An isoleucine on a helix near the end of the target chain lies where the nanobody's three binding loops converge. The target is a head decoration protein from Eubacteriales, and the site combines that helix, rich in charged residues, with largely nonpolar strands beside it.

Target: MSLNSSIKHYSDKLIYDSSHEIDAGVFTVTLPTESKAAGTVKRGQIIYFDTTKKEYVLKKGDDGVAAVIAAEDTSYAEDDTEVAVQSYISGTFRESECISDGKLEADDIDTLRIRNIYLK

Starting nanobody: QVQLVETGGGLVQTGGSLRLSCKASGRGFTIAAMGWFRQAPGKERDFVAKILWLSGSTTYADSVKGRFTISRDNASNMVYLLMNNLKPEDTAVYYCAAIVLEPGPGYIKEFNFYWGQGTQVTVSS

Predicted complex (target, then binder):
Amino acid sequence: MSLNSSIKHYSDKLIYDSSHEIDAGVFTVTLPTESKAAGTVKRGQIIYFDTTKKEYVLKKGDDGVAAVIAAEDTSYAEDDTEVAVQSYISGTFRESECISDGKLEADDIDTLRIRNIYLK
Amino acid sequence: QVQLVETGGGLVQTGGSLRLSCKASGRGFTIAAMGWFRQAPGKERDFVAKILWLSGSTTYADSVKGRFTISRDNASNMVYLLMNNLKPEDTAVYYCAAIVLEPGPGYIKEFNFYWGQGTQVTVSS
Repeated sequence: MSLNSSIKHYSDKLIYDSSHEIDAGVFTVTLPTESKAAGTVKRGQIIYFDTTKKEYVLKKGDDGVAAVIAAEDTSYAEDDTEVAVQSYISGTFRESECISDGKLEADDIDTLRIRNIYLK
Repeated sequence: QVQLVETGGGLVQTGGSLRLSCKASGRGFTIAAMGWFRQAPGKERDFVAKILWLSGSTTYADSVKGRFTISRDNASNMVYLLMNNLKPEDTAVYYCAAIVLEPGPGYIKEFNFYWGQGTQVTVSS
């Protein structure tokens, strides 16, 4: 039970509503090797599954499918090769608050919907 | 586990047609997309066509656009590639591929990618 949510109006910018179950898990995201720098995976960032390398990644590239949405900011150091990111696996989210690698395409919408992630 | 089995390859003359089929079988998976790739001798595996399972939206490589048609049968978990006006440069092993959502570690479903074993298409002059 969420006692605080029963008293306060929901004001989250990323979460659109609760019409679908909101659930999350932890995903290991592989970081780029060509330009090592400290950074942050931002809440709302689309995380792609690279179908060739079988890794979760931040850049869609030619082989990536949109898979999950980062649920919180997660920082990483310049020498990190991967980072564990709490990510939504279901729910309804504002498309305008998502951070994607370029324009969201029809295939991104489809793979997210397959997992029960709906963008509105 | 998902298994992909291709059928329909063979030898055909230039200008001819072939229809490839691929069935995805197994338990506890949901297809997100299926498609076809091809690998000519001494070349890398190249994209040919894909179809998104929910929407039915299709994408083709430029080299096959207008000649090849990808389609699907949702009920049978089948994908097809109709290849018309075949050319010698279409000679390759054609691989079925699928992106699926299936049970992963714990209770979380994860995407995975599968290849078929391939079927030879040979286009003679």

Each chain is numbered sequentially, without an antibody numbering scheme, and the isoleucine is the target's I114. All structures and binding changes here are computational predictions, not laboratory observations. Each variant adds one substitution to the running best and is compared with it.

Q: What does A32L do in the nanobody's CDR1?

A: It is predicted to weaken binding greatly. A32 rests against target I114, and with leucine there the complex cannot be modelled confidently. The gap beside the helix probably has little room for a larger side chain.

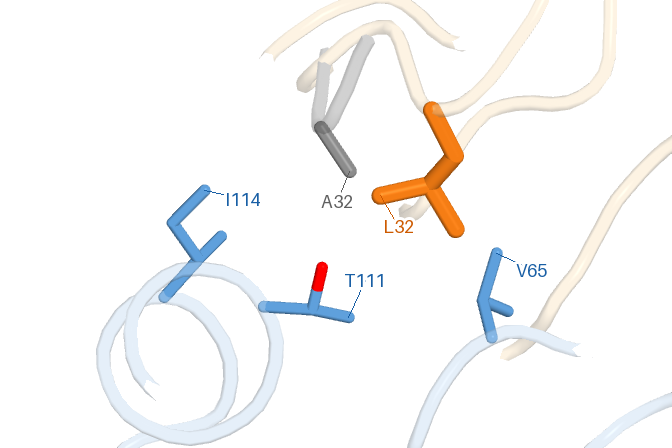
A32L near target V65, T111 and I114, with the old side chain gray, the new one orange and target residues blue. Only one of the repeated predictions is pictured each time, with dashes for its possible hydrogen bonds; the text goes by what most predictions agree on, which may be fewer bonds.

Q: How does F111I, in CDR3, fare?

A: It underperforms badly in silico. The nanobody's F111 lies against target F49, A67 and T111, between the strands and the helix, and the variant yields no reliable pose. Isoleucine is also hydrophobic, but may lack the reach and flat face to fill this space.

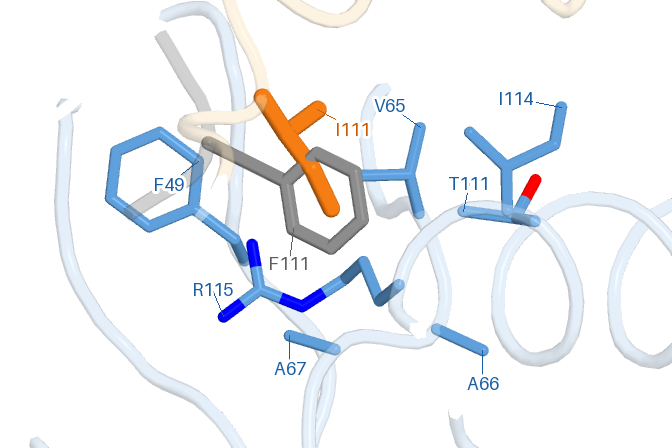
F111I among target residues including F49, A67 and T111.

Q: What about F111R?

A: This variant is expected to be a much weaker binder, and its placement on the target is uncertain. Arginine would bring a positive charge into mostly nonpolar surroundings, which is likely to be costly.

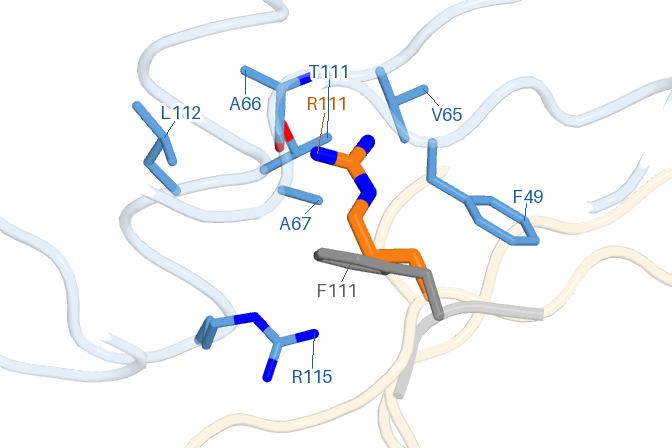
F111R laid onto the earlier design's pose, near target F49, A67, T111 and R115.

Q: And F111H?

A: It is computed to be highly unfavorable, again without a trustworthy pose. Histidine keeps a flat ring, but a smaller and more polar one, so aromatic character alone seems insufficient.

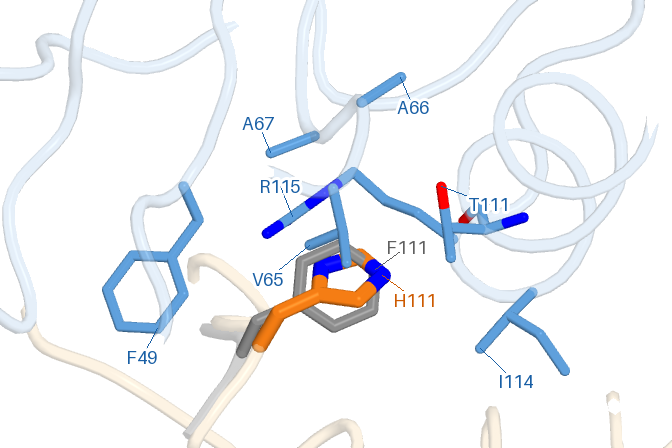
F111H laid onto the earlier design's pose, near target F49, A67 and T111.

Q: What happens with S57V, in CDR2?

A: It outperforms the starting design in silico and becomes the running best. Neither serine nor valine touches the target steadily, and the salt bridge from nanobody K50 to target D107 is lost, so the contacts do not explain the gain. Valine might stabilize the nanobody's local fold, but that is conjecture.

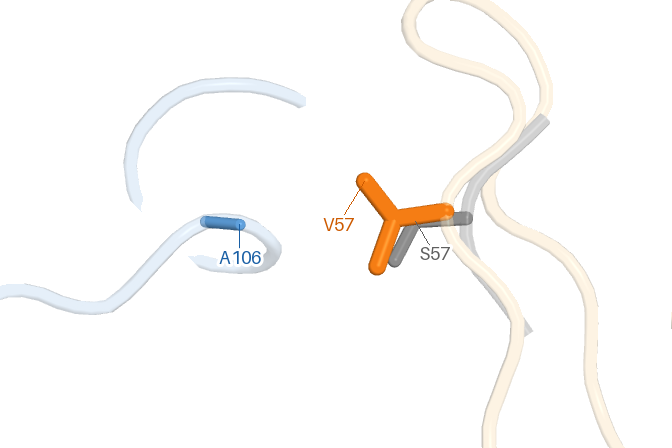
S57V shown with target A106.

Q: With V57 in place, what does F111Y do?

A: It is expected to hurt considerably. In the running best, the phenylalanine touches target F49, V65, A67 and T111. Tyrosine keeps F49 and A67 and hydrogen-bonds to the backbone of T111, but loses V65. The new bond apparently fails to repay the cost of accommodating a hydroxyl.

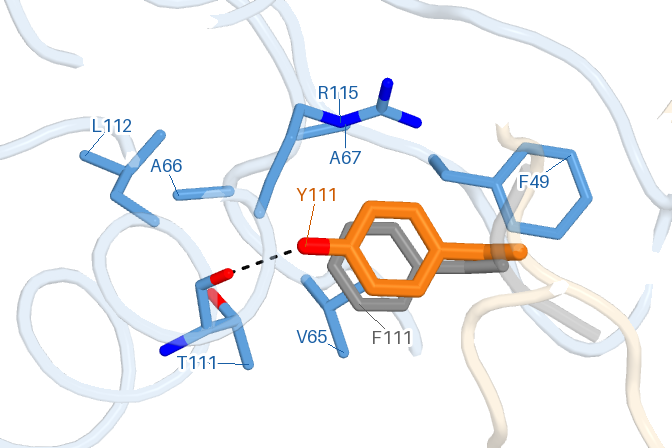
F111Y with target residues including F49, V65, A67 and T111.

Q: How does L101V, in CDR3, compare?

A: Binding is predicted to weaken sharply. The nanobody's L101 sits against target I114 and R115, whereas the valine variant has no dependable pose. Being one carbon shorter, valine may fall short of that surface on the helix.

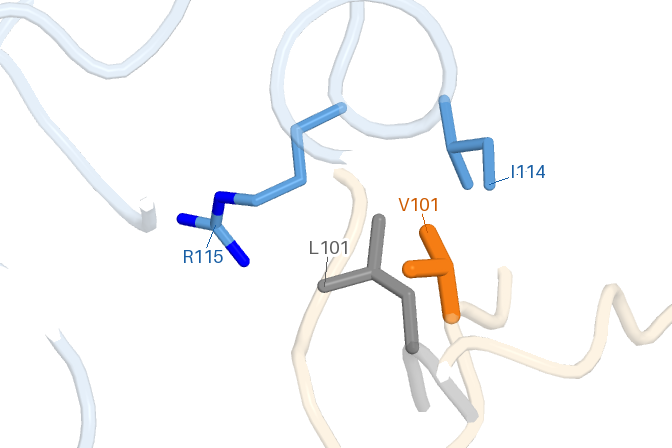
L101V beside target I114 and R115.

Q: What follows from F113K, also in CDR3?

A: The substitution is computed to be favorable and is carried forward alongside S57V. Lysine rests on target T51, as phenylalanine did. Elsewhere, nanobody K50 regains its salt bridge with target D107, while nanobody F111 loses touch with target F49. Lysine may suit this loop region, near the target's acidic D63, although no salt bridge to D63 appears.

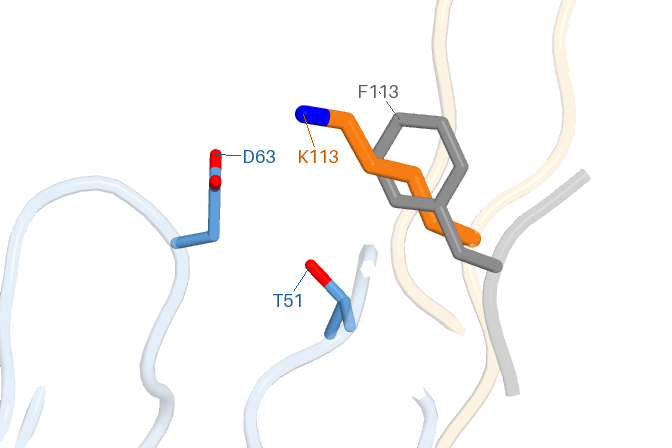
F113K shown with target T51 and D63.

Q: What does I108R change in CDR3?

A: Predicted binding stays about the same, so I108 remains. Arginine preserves the contact with target F27 and adds a hydrogen bond to the backbone of target V26. Nanobody E110 also gains a hydrogen bond to target Y56, and nanobody F111 meets target F49 again. Additional contacts need not add up to a predicted gain.

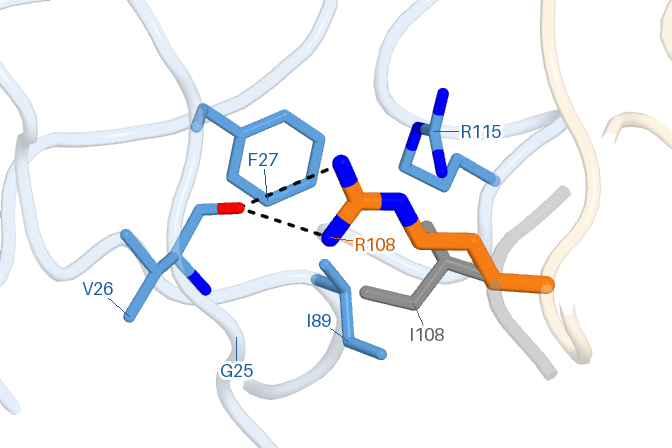
I108R near target G25, V26, F27, I89 and R115.

Q: How does F111Y fare now that K113 is present?

A: It underperforms the running best in silico, plainly though less severely than before. Tyrosine retains the phenylalanine's contacts with target V65, A67 and T111, and again hydrogen-bonds to the T111 backbone. Since those contacts survive, the hydroxyl's polarity or extra bulk is the likely problem.

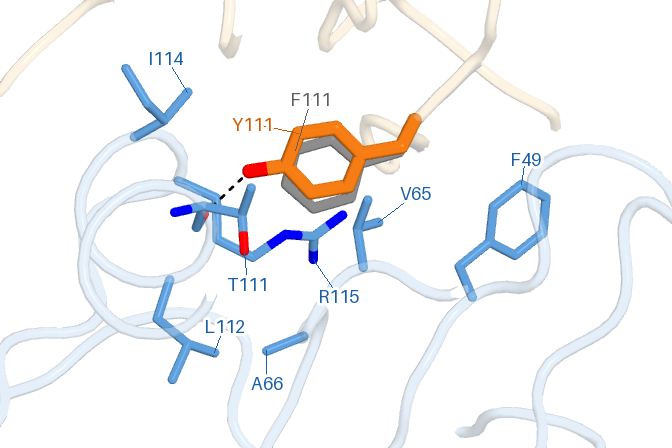
F111Y with target residues including F49, V65, T111 and R115.

Q: What is the effect of S55L, in CDR2?

A: It is predicted to weaken binding. The nanobody's S55 hydrogen-bonds to target D110 through both its backbone and its side chain. Leucine merely leans against D110, and a hydrocarbon is probably a poor replacement for hydrogen-bond donors beside a carboxylate.

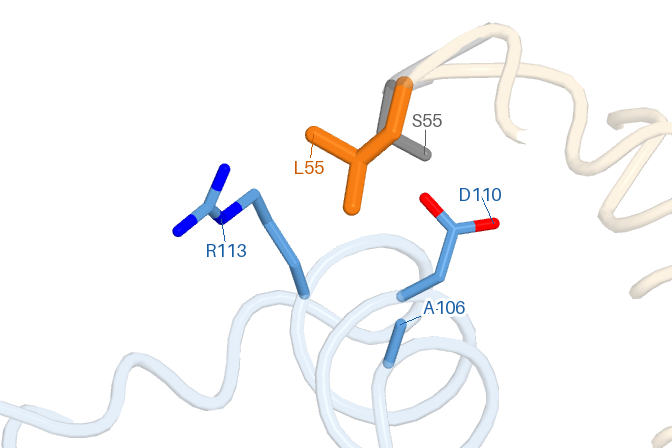
S55L near target A106, D110 and R113.

Q: Back in CDR3, what about F111S?

A: A far weaker binder is expected. Phenylalanine covers target V65, A67 and T111, while the serine variant cannot be placed with confidence. So small and polar a side chain would presumably leave that hydrophobic space unfilled.

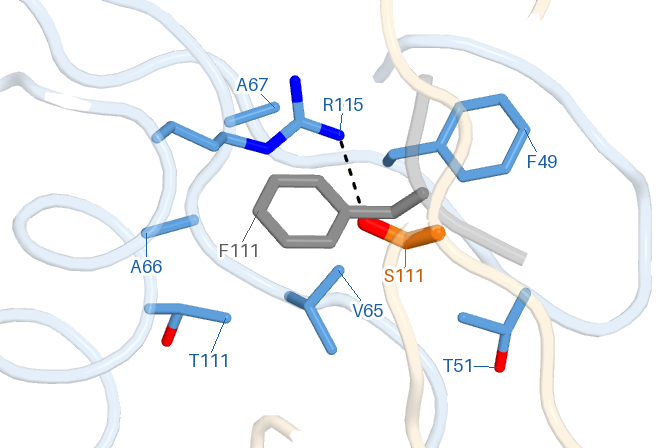
F111S among target residues including F49, V65, A67 and T111.

Q: How does S55D turn out?

A: It is computed to be unfavorable. Aspartate forms a salt bridge with target R113, but gives up serine's hydrogen bonds to target D110 and puts a like charge beside it. Both replacements for S55 lose those bonds, which suggests that they matter.

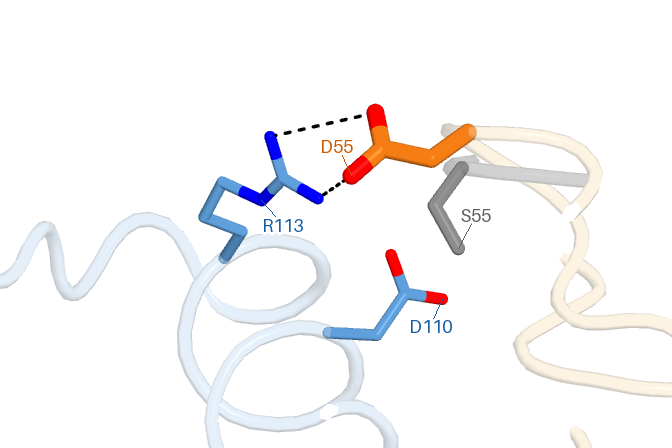
S55D shown with target D110 and R113.

Q: What does N112M do in CDR3?

A: It performs about equally in silico and is not kept. Asparagine's hydrogen bond to target K54 gives way to methionine packing against that lysine, and nanobody E110 picks up a hydrogen bond to target Y56. These changes may roughly cancel.

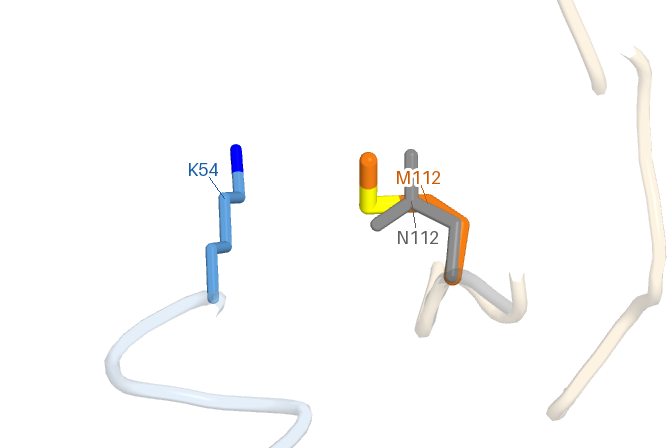
N112M beside target K54.

Q: And E110M, in the same loop?

A: It is expected neither to help nor to hurt appreciably, leaving the running best unchanged. The nanobody's E110 only grazes target F49, Y56 and R115. Methionine settles against F49, but this peripheral position seems to contribute little either way.

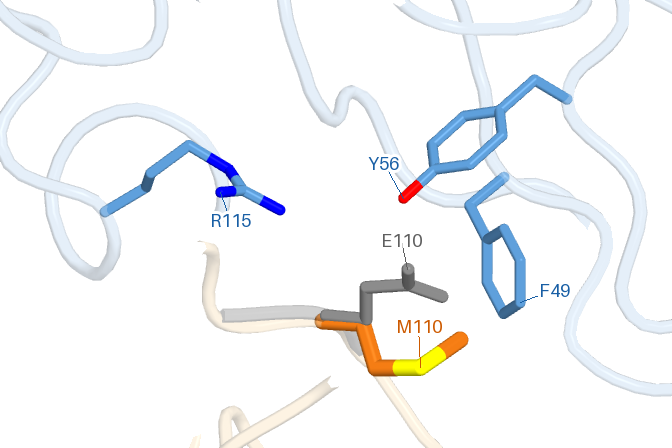
E110M near target F49, Y56 and R115.

The best design overall carries S57V and F113K, and is predicted to bind much more strongly than the starting nanobody, with a confidently modelled interface.

Its sequence: QVQLVETGGGLVQTGGSLRLSCKASGRGFTIAAMGWFRQAPGKERDFVAKILWLSGVTTYADSVKGRFTISRDNASNMVYLLMNNLKPEDTAVYYCAAIVLEPGPGYIKEFNKYWGQGTQVTVSS

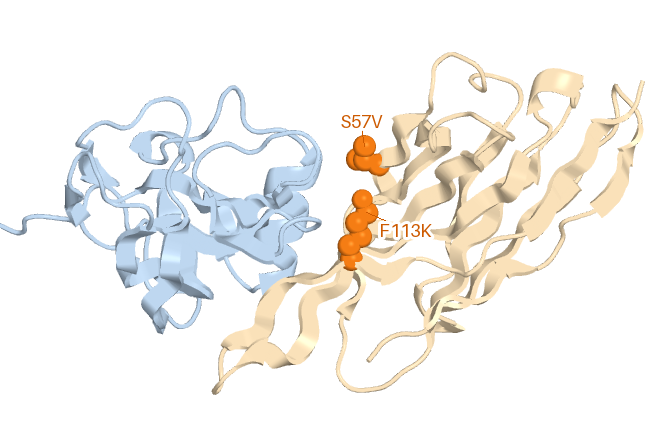
The final complex, with the target pale blue, the nanobody pale orange and side chains that differ from the start as orange spheres.

Q: What does this target want from a binder?

A: The predictions favor a close hydrophobic fit along the target's helix. Nanobody position 111 calls for phenylalanine against target V65, A67 and T111; the smaller, charged and more polar alternatives tried are all disfavored, even tyrosine. Around target I114, the preference is for leucine over valine at nanobody position 101, and for small alanine over leucine at 32.

At the helix's acidic end, the predictions favor nanobody S55 donating hydrogen bonds to target D110, and disfavor a hydrophobic or negative side chain there. The best design also pairs nanobody K50 with target D107, though no variant tests that lysine directly.

Around the edges, valine at nanobody position 57 and lysine at 113 are favored for less certain reasons. Positions 108, 110 and 112 tolerate the substitutions tried, but their new contacts bring no predicted advantage.